Side-chain changes in a nanobody against MSMEG_3845

The target was the UPF0235 protein MSMEG_3845 from Mycolicibacterium smegmatis.

Target sequence: MSETVVVRVKPGSRKGPLVETADDGTLTIYVQERAVDGKANAAVTKLLAAHLGVPPSRVELASGATARLKRFRIS

Starting nanobody, numbered sequentially along the chain: QVQLQESGGGLVQAGGSLRLSCAASGRTDSIKRMAWFRQTPGKEREFVAAISWSNGITLYADSVKGRLTISRGNAKNTVSLQMNVLKPDDTAVYYCAAGINNEFGSYDYWGQGTQVTVSS

All structures and effects on binding here came from computational prediction, so they are plausible guesses rather than measurements.

Trial 1. If K was changed to R at position 32 of the starting design, predicted binding stayed about the same. In CDR1, K32 had only grazed the target's E3, whereas R32 rested against the target's M1. Both side chains are long and positive, and the extra contact apparently added little. The starting design remained the running best.

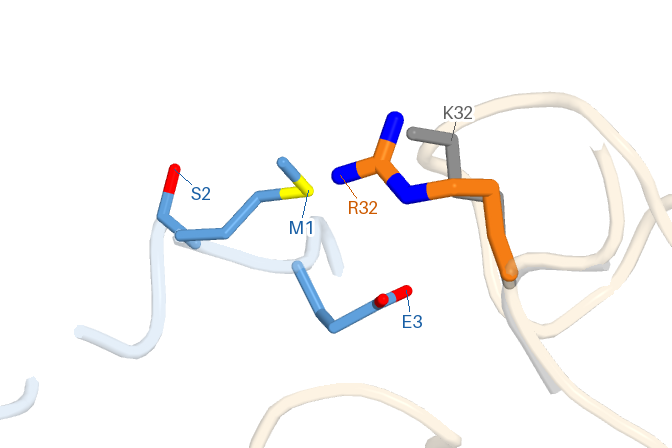
K to R at position 32 near the target's M1, S2 and E3, with the old side chain gray, the new one orange and target residues blue. Here and below, any dashes link polar atoms that lie close in one sampled model; the text follows the consensus of the predictions, so the two can differ.

Trial 2. In the variant with S to E at position 52, predicted recognition of the target was far poorer than in the running best. S52, in CDR2, had hydrogen-bonded to the target's E3, and with E52 no reliable complex emerged. A larger, negative side chain facing another carboxylate probably caused both crowding and repulsion.

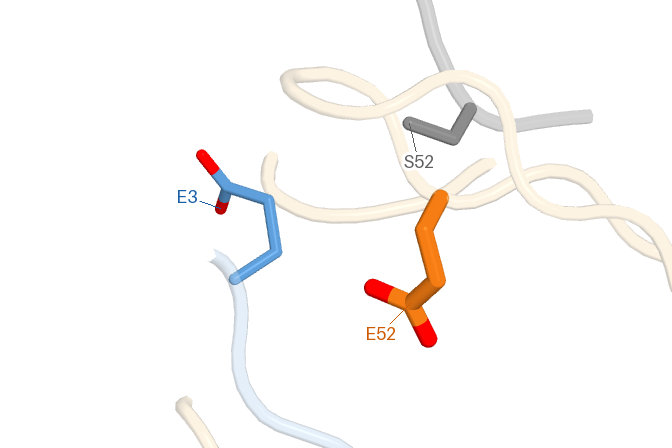
S to E at position 52, beside the target's E3.

Trial 3. In the presence of E to D at position 103 and G to Q at position 105, both in CDR3, modelled binding appeared enhanced. E103 had touched the target's V6 and formed a salt bridge with its R71, while D103 merely brushed T4. G105 had made no consistent contact, but Q105 lay against the target's V6 and hydrogen-bonded to the backbone of V6 and G25. The binder's E46, L59 and D62 also gained contacts. The glutamine's reach may explain the gain, though neither change was tested alone. Both were carried forward.

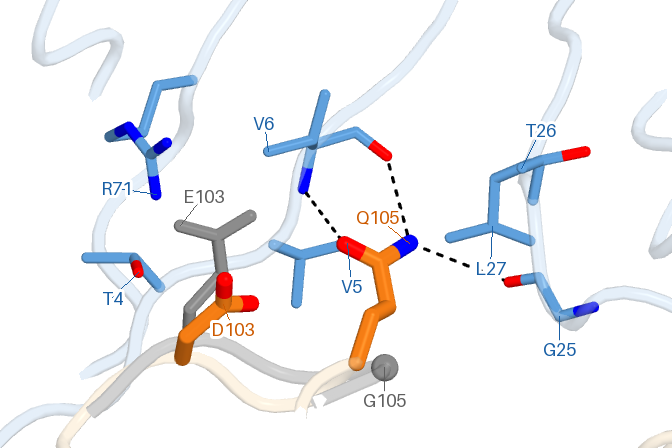
E to D at position 103 and G to Q at position 105, with the target's T4, V5, V6, G25 and R71.

Trial 4. Changing L to Q at position 59 appeared to impair predicted binding severely. L59, in CDR2, had sat against the target's T21 and L27. Q59 kept L27 and hydrogen-bonded to the backbone of G25, but lost T21, and the binder's F104 lost touch with the target's E3. One hydrogen bond probably could not pay for placing a polar amide against a hydrophobic patch.

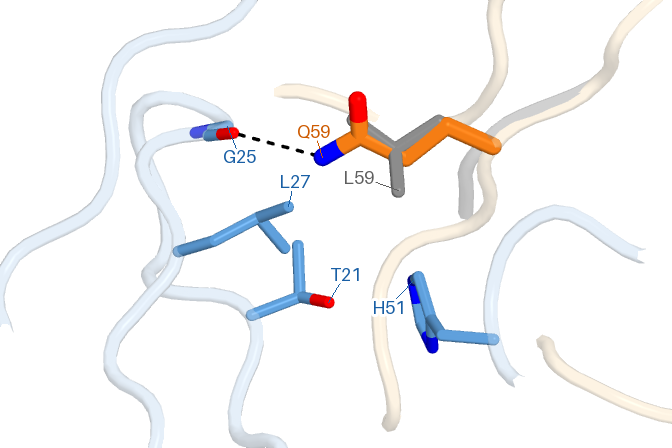
L to Q at position 59, with the target's T21, G25 and L27.

Trial 5. If K to D at position 32 and L to F at position 59 were introduced together, predicted binding weakened sharply. K32 had lightly touched the target's M1 and E3, and L59 had met T21 and L27, but the variant could not be placed with confidence. Negative charge near E3 or an oversized ring near L27 could each have been responsible.

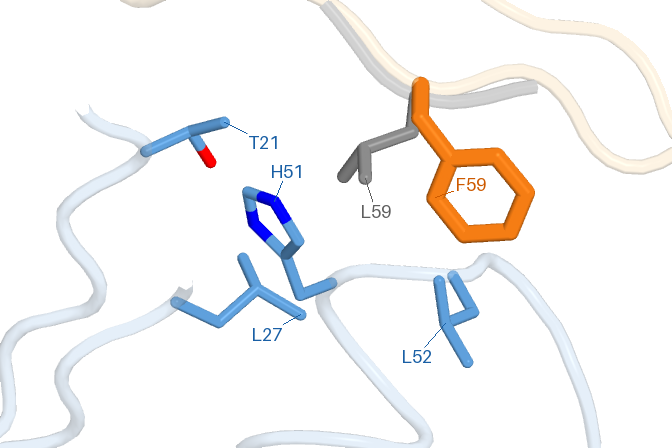
L to F at position 59, laid onto the earlier design's pose, with the target's T21, L27, H51 and L52.

Trial 6. In the variant with N to A at position 55 and L to I at position 59, predicted recognition improved over the running best. N55, in CDR2, had only skimmed the target's E3, R58, I74 and S75. A55 settled against E3, and its backbone hydrogen-bonded to R58. I59 kept the target's L27 and traded T21 for the more hydrophobic L52. The binder's S63 gained a hydrogen bond to D23, while its I57 and F104 lost contact with V54 and E3, respectively. Closer nonpolar packing may have helped at either site. This pair joined the running best.

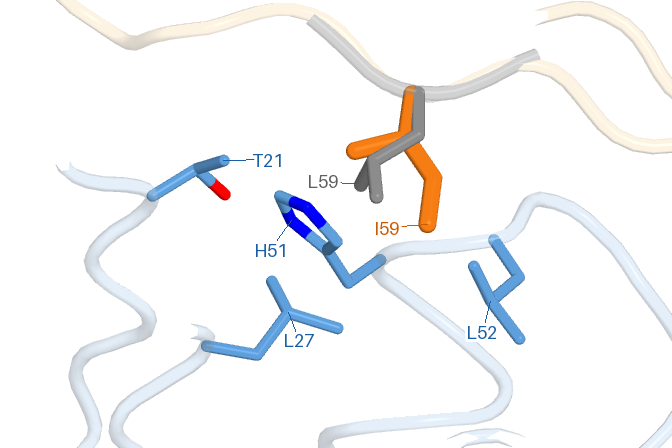
L to I at position 59, with the target's T21, L27, H51 and L52.

Trial 7. In the presence of A to E at position 55, modelled binding appeared greatly diminished. A55 had contacted the target's E3 and R58, and E55 left no dependable binding pose. Repulsion from E3 plausibly outweighed any attraction to R58.

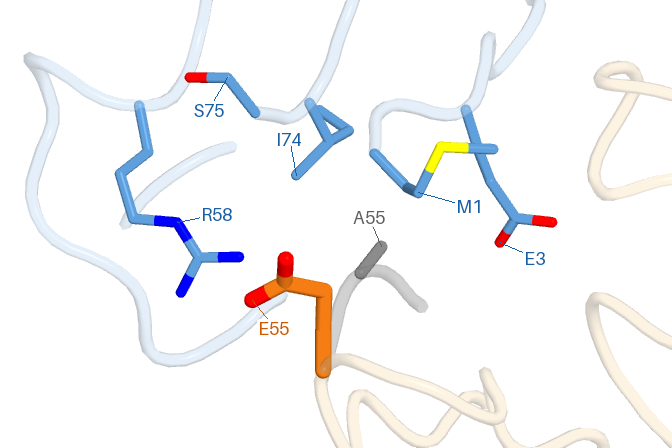
A to E at position 55, laid onto the earlier design's pose, with the target's E3, R58, I74 and S75.

Trial 8. Changing I to L at position 59 and N to T at position 102 appeared to have little effect on predicted binding. L59 returned to the target's T21 and L27, giving up L52. In CDR3, T102 kept the backbone hydrogen bond that N102 had made with the backbone of the target's T4, a bond that needs no particular side chain. Unless the two effects cancelled, either L or I suited position 59. The running best was unchanged.

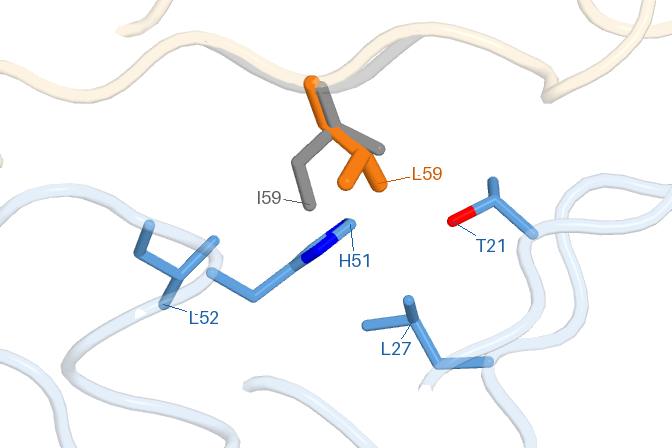
I to L at position 59, with the target's T21, L27 and L52.

Trial 9. If I to T at position 59 and F to Y at position 104 were introduced, predicted binding fell steeply. I59 had leaned on the target's L27 and L52, while F104 had paired its backbone with T4 and rested against V5. The variant had no convincing pose. Each change brought a hydroxyl toward a hydrophobic contact, so either could have done the damage.

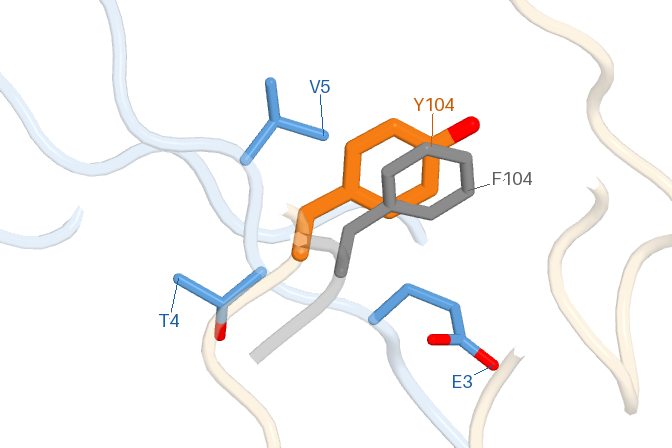
F to Y at position 104, with the target's E3, T4 and V5.

Trial 10. In the variant with A to I at position 55, predicted recognition was better than in the running best. I55 kept alanine's contact with the target's E3 and the backbone hydrogen bond to R58, and also reached S2 and I74. The larger hydrophobic side chain probably filled space that alanine had left open, without adding charge near E3. It became the new running best.

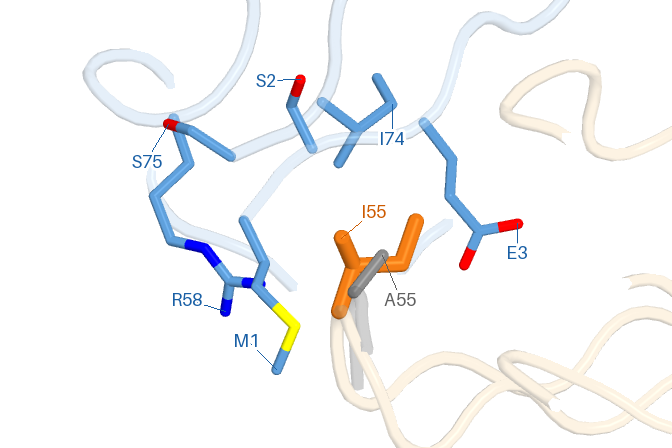
A to I at position 55, with the target's S2, E3, R58 and I74.

Trial 11. In the presence of S to I at position 52 and I to V at position 55, modelled binding appeared drastically reduced. S52 had hydrogen-bonded to the target's E3 and I55 had reached S2, E3 and I74, but the variant found no trustworthy pose. Isoleucine at 52 adds bulk and lacks the hydroxyl, which made it the likelier cause, although the shorter V55 may have contributed.

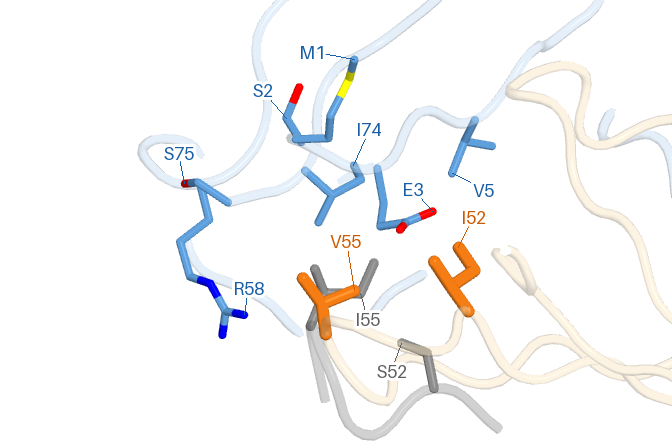
S to I at position 52 and I to V at position 55, with the target's S2, E3, R58 and I74.

Trial 12. Changing F to W at position 104 appeared to impair predicted binding. W104 kept the backbone bond to the target's T4 and the contact with V5, and added E3. The binder's I55 also gained contact with S75, and its N102 a hydrogen bond to T4. These contacts did not explain the loss, though the larger ring may have fitted less comfortably.

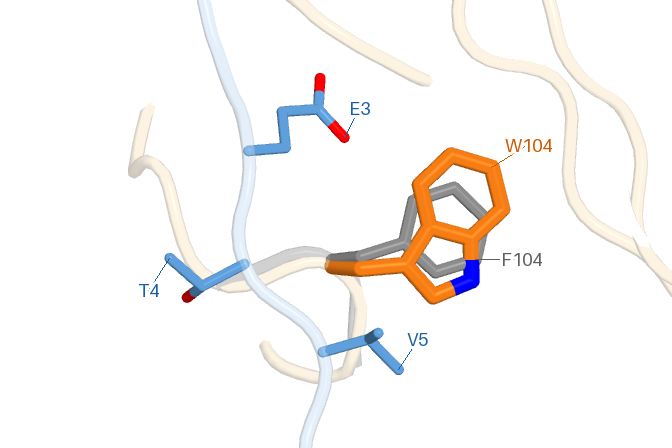
F to W at position 104, with the target's E3, T4 and V5.

Trial 13. If I to N at position 55 and D to E at position 103 were introduced, restoring two starting residues, predicted binding weakened. N55 only grazed the target's E3, R58 and I74, losing the snug fit and backbone hydrogen bond of I55. In the running best, D103 now formed a salt bridge with the target's R71; E103 kept this and added V6, while the binder's I59 regained L27. The lost contacts pointed to position 55 as the likelier cause.

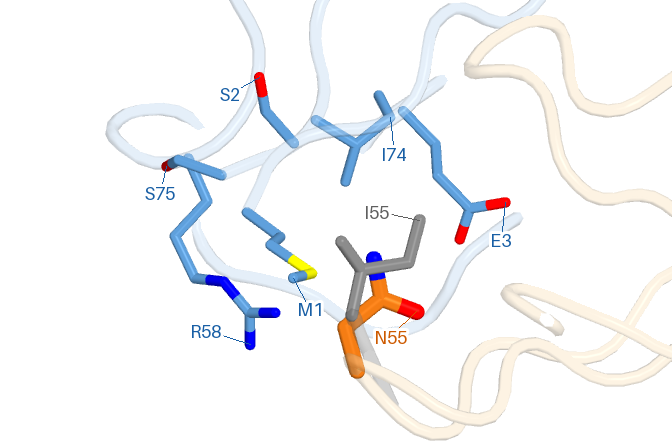
I to N at position 55, with the target's S2, E3, R58 and I74.

Trial 14. In the variant with R to V at position 33 and I to F at position 59, predicted recognition was much poorer than in the running best. R33, in CDR1, had formed a salt bridge with the target's E3, and I59 had touched L52. No reliable complex remained. Valine cannot replace that charge pair, but F59 had also been present in trial 5, so the blame could not be assigned.

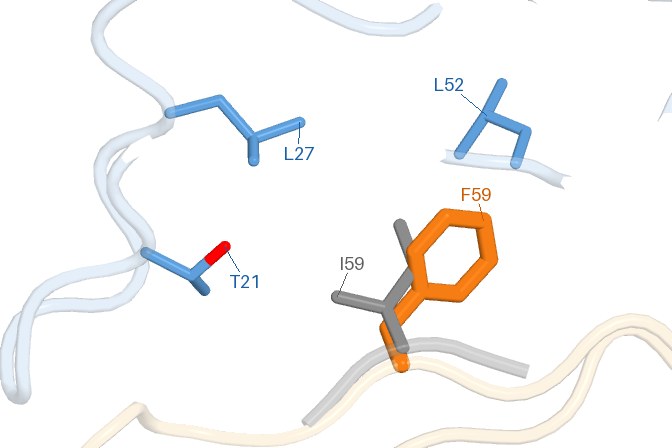
I to F at position 59, laid onto the earlier design's pose, with the target's T21, L27 and L52.

Trial 15. In the presence of S to T at position 52, modelled binding appeared greatly diminished. T52 kept the hydrogen bond to the target's E3 and also pressed against it. However, the binder's S54 lost its own hydrogen bond to E3, and its I55 and E46 lost contact with S2 and D23, respectively. One extra methyl group seemed enough to disturb this tight site, suggesting that size mattered as well as the hydroxyl.

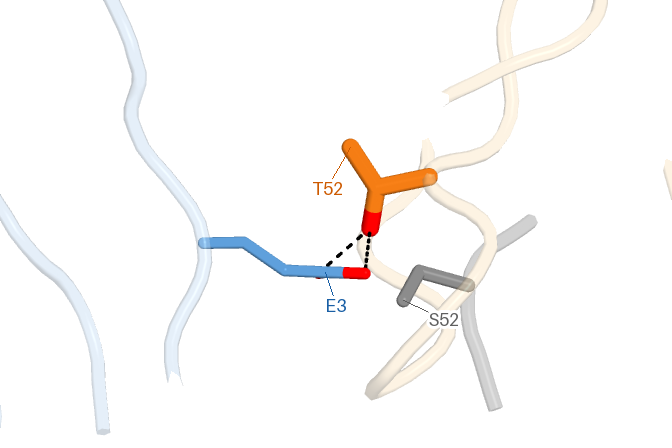
S to T at position 52, beside the target's E3.

Trial 16. Changing I to T at position 55 and I to A at position 59 appeared to impair predicted binding heavily. T55 gave up the target's S2 and I74 and only brushed E3 and R58, while A59 lost L52 and made no lasting contact. The binder's S54 lost its bond to E3, and its D62 no longer rested against T21. Shrinking both hydrophobic side chains probably loosened CDR2.

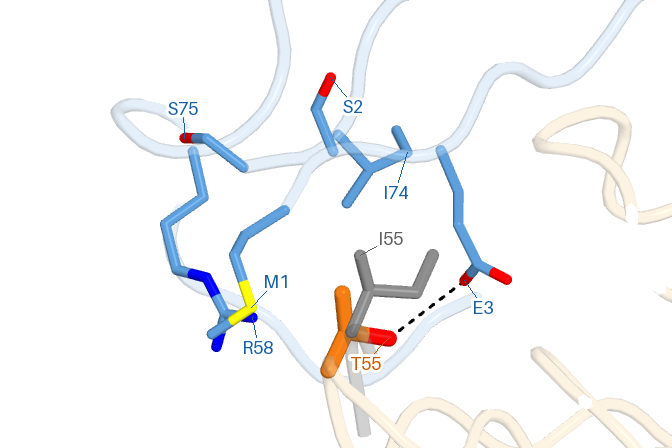
I to T at position 55, with the target's S2, E3, R58 and I74.

Trial 17. If I to T at position 55 came with N to D at position 102, predicted binding dropped sharply. T55 made only glancing contact with the target's E3, R58 and S75, and the binder's S54 again lost its bond to E3. D102 kept the backbone bond to T4, and new contacts from the binder's I57, I59 and F104 did not compensate. The smaller, more polar T55 was the common suspect with trial 16, though added negative charge at 102 may also have hurt.

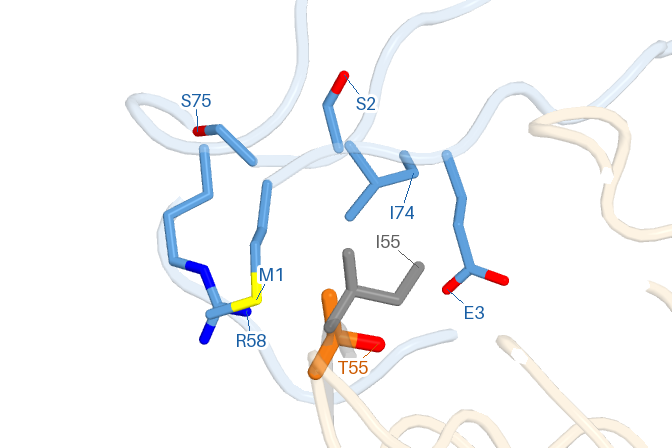
I to T at position 55, with the target's E3, R58, I74 and S75.

Trial 18. In the variant with N to T at position 102 and F to W at position 104, predicted recognition was far poorer than in the running best. Both residues kept their backbone bonds to the target's T4, and W104 touched E3 as well as V5. The drop exceeded that for W104 alone, so T102 seemed costly here despite being tolerated in trial 8. The contacts did not show why.

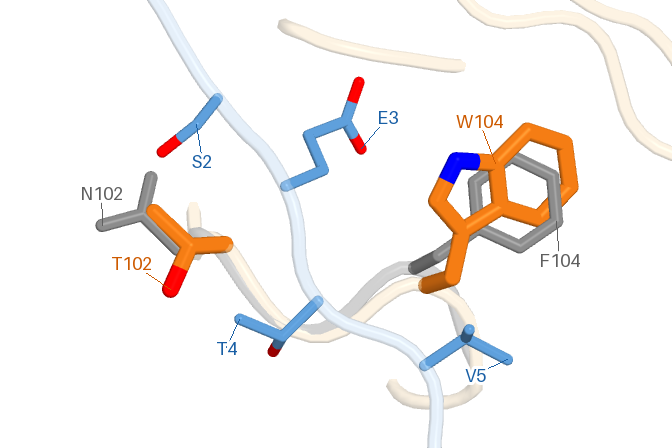
N to T at position 102 and F to W at position 104, with the target's S2, E3, T4 and V5.

The best design overall came from trial 10. It carried N to I at position 55, L to I at position 59, E to D at position 103 and G to Q at position 105. Its modelled interface was confident, and its predicted binding was far better than that of the starting design.

Final sequence: QVQLQESGGGLVQAGGSLRLSCAASGRTDSIKRMAWFRQTPGKEREFVAAISWSIGITIYADSVKGRLTISRGNAKNTVSLQMNVLKPDDTAVYYCAAGINNDFQSYDYWGQGTQVTVSS

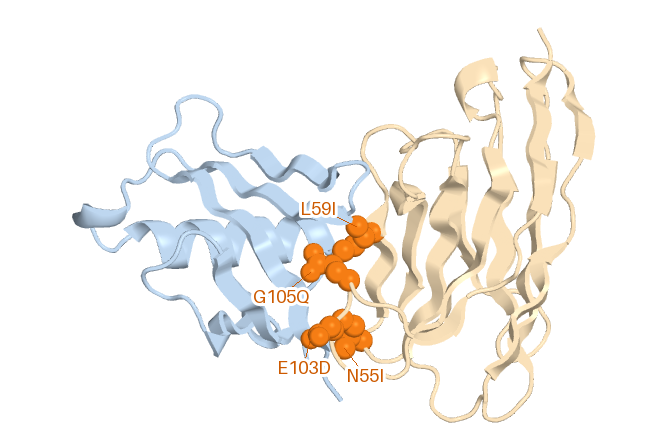
The final complex, with the target pale blue, the binder pale orange and the side chains that differ from the start as orange spheres.

For this target, the predictions favored surrounding its E3 with a positive R33 and small hydroxyl side chains at binder positions 52 and 54, with even threonine disfavored at 52. They favored aliphatic side chains at two CDR2 sites: isoleucine at 55, reaching the target's S2 and I74, and isoleucine or leucine at 59, near its L27 and L52. In CDR3, the favored arrangement paired the backbones of N102 and F104 with the target's T4, with phenylalanine against V5, an acidic residue at 103 facing R71, and Q105 bonding to the backbone of V6. The framework's F47, D62 and S63 held the target's stretch from E20 to G25, though none of them was varied.

The predictions argued against acidic residues at 52 or 55, extra bulk at 52, tryptophan at 104 and glutamine at 59. Less certainly, because the changes came in pairs, they also disfavored polar residues at 55, small or aromatic residues at 59, tyrosine at 104 and the loss of R33.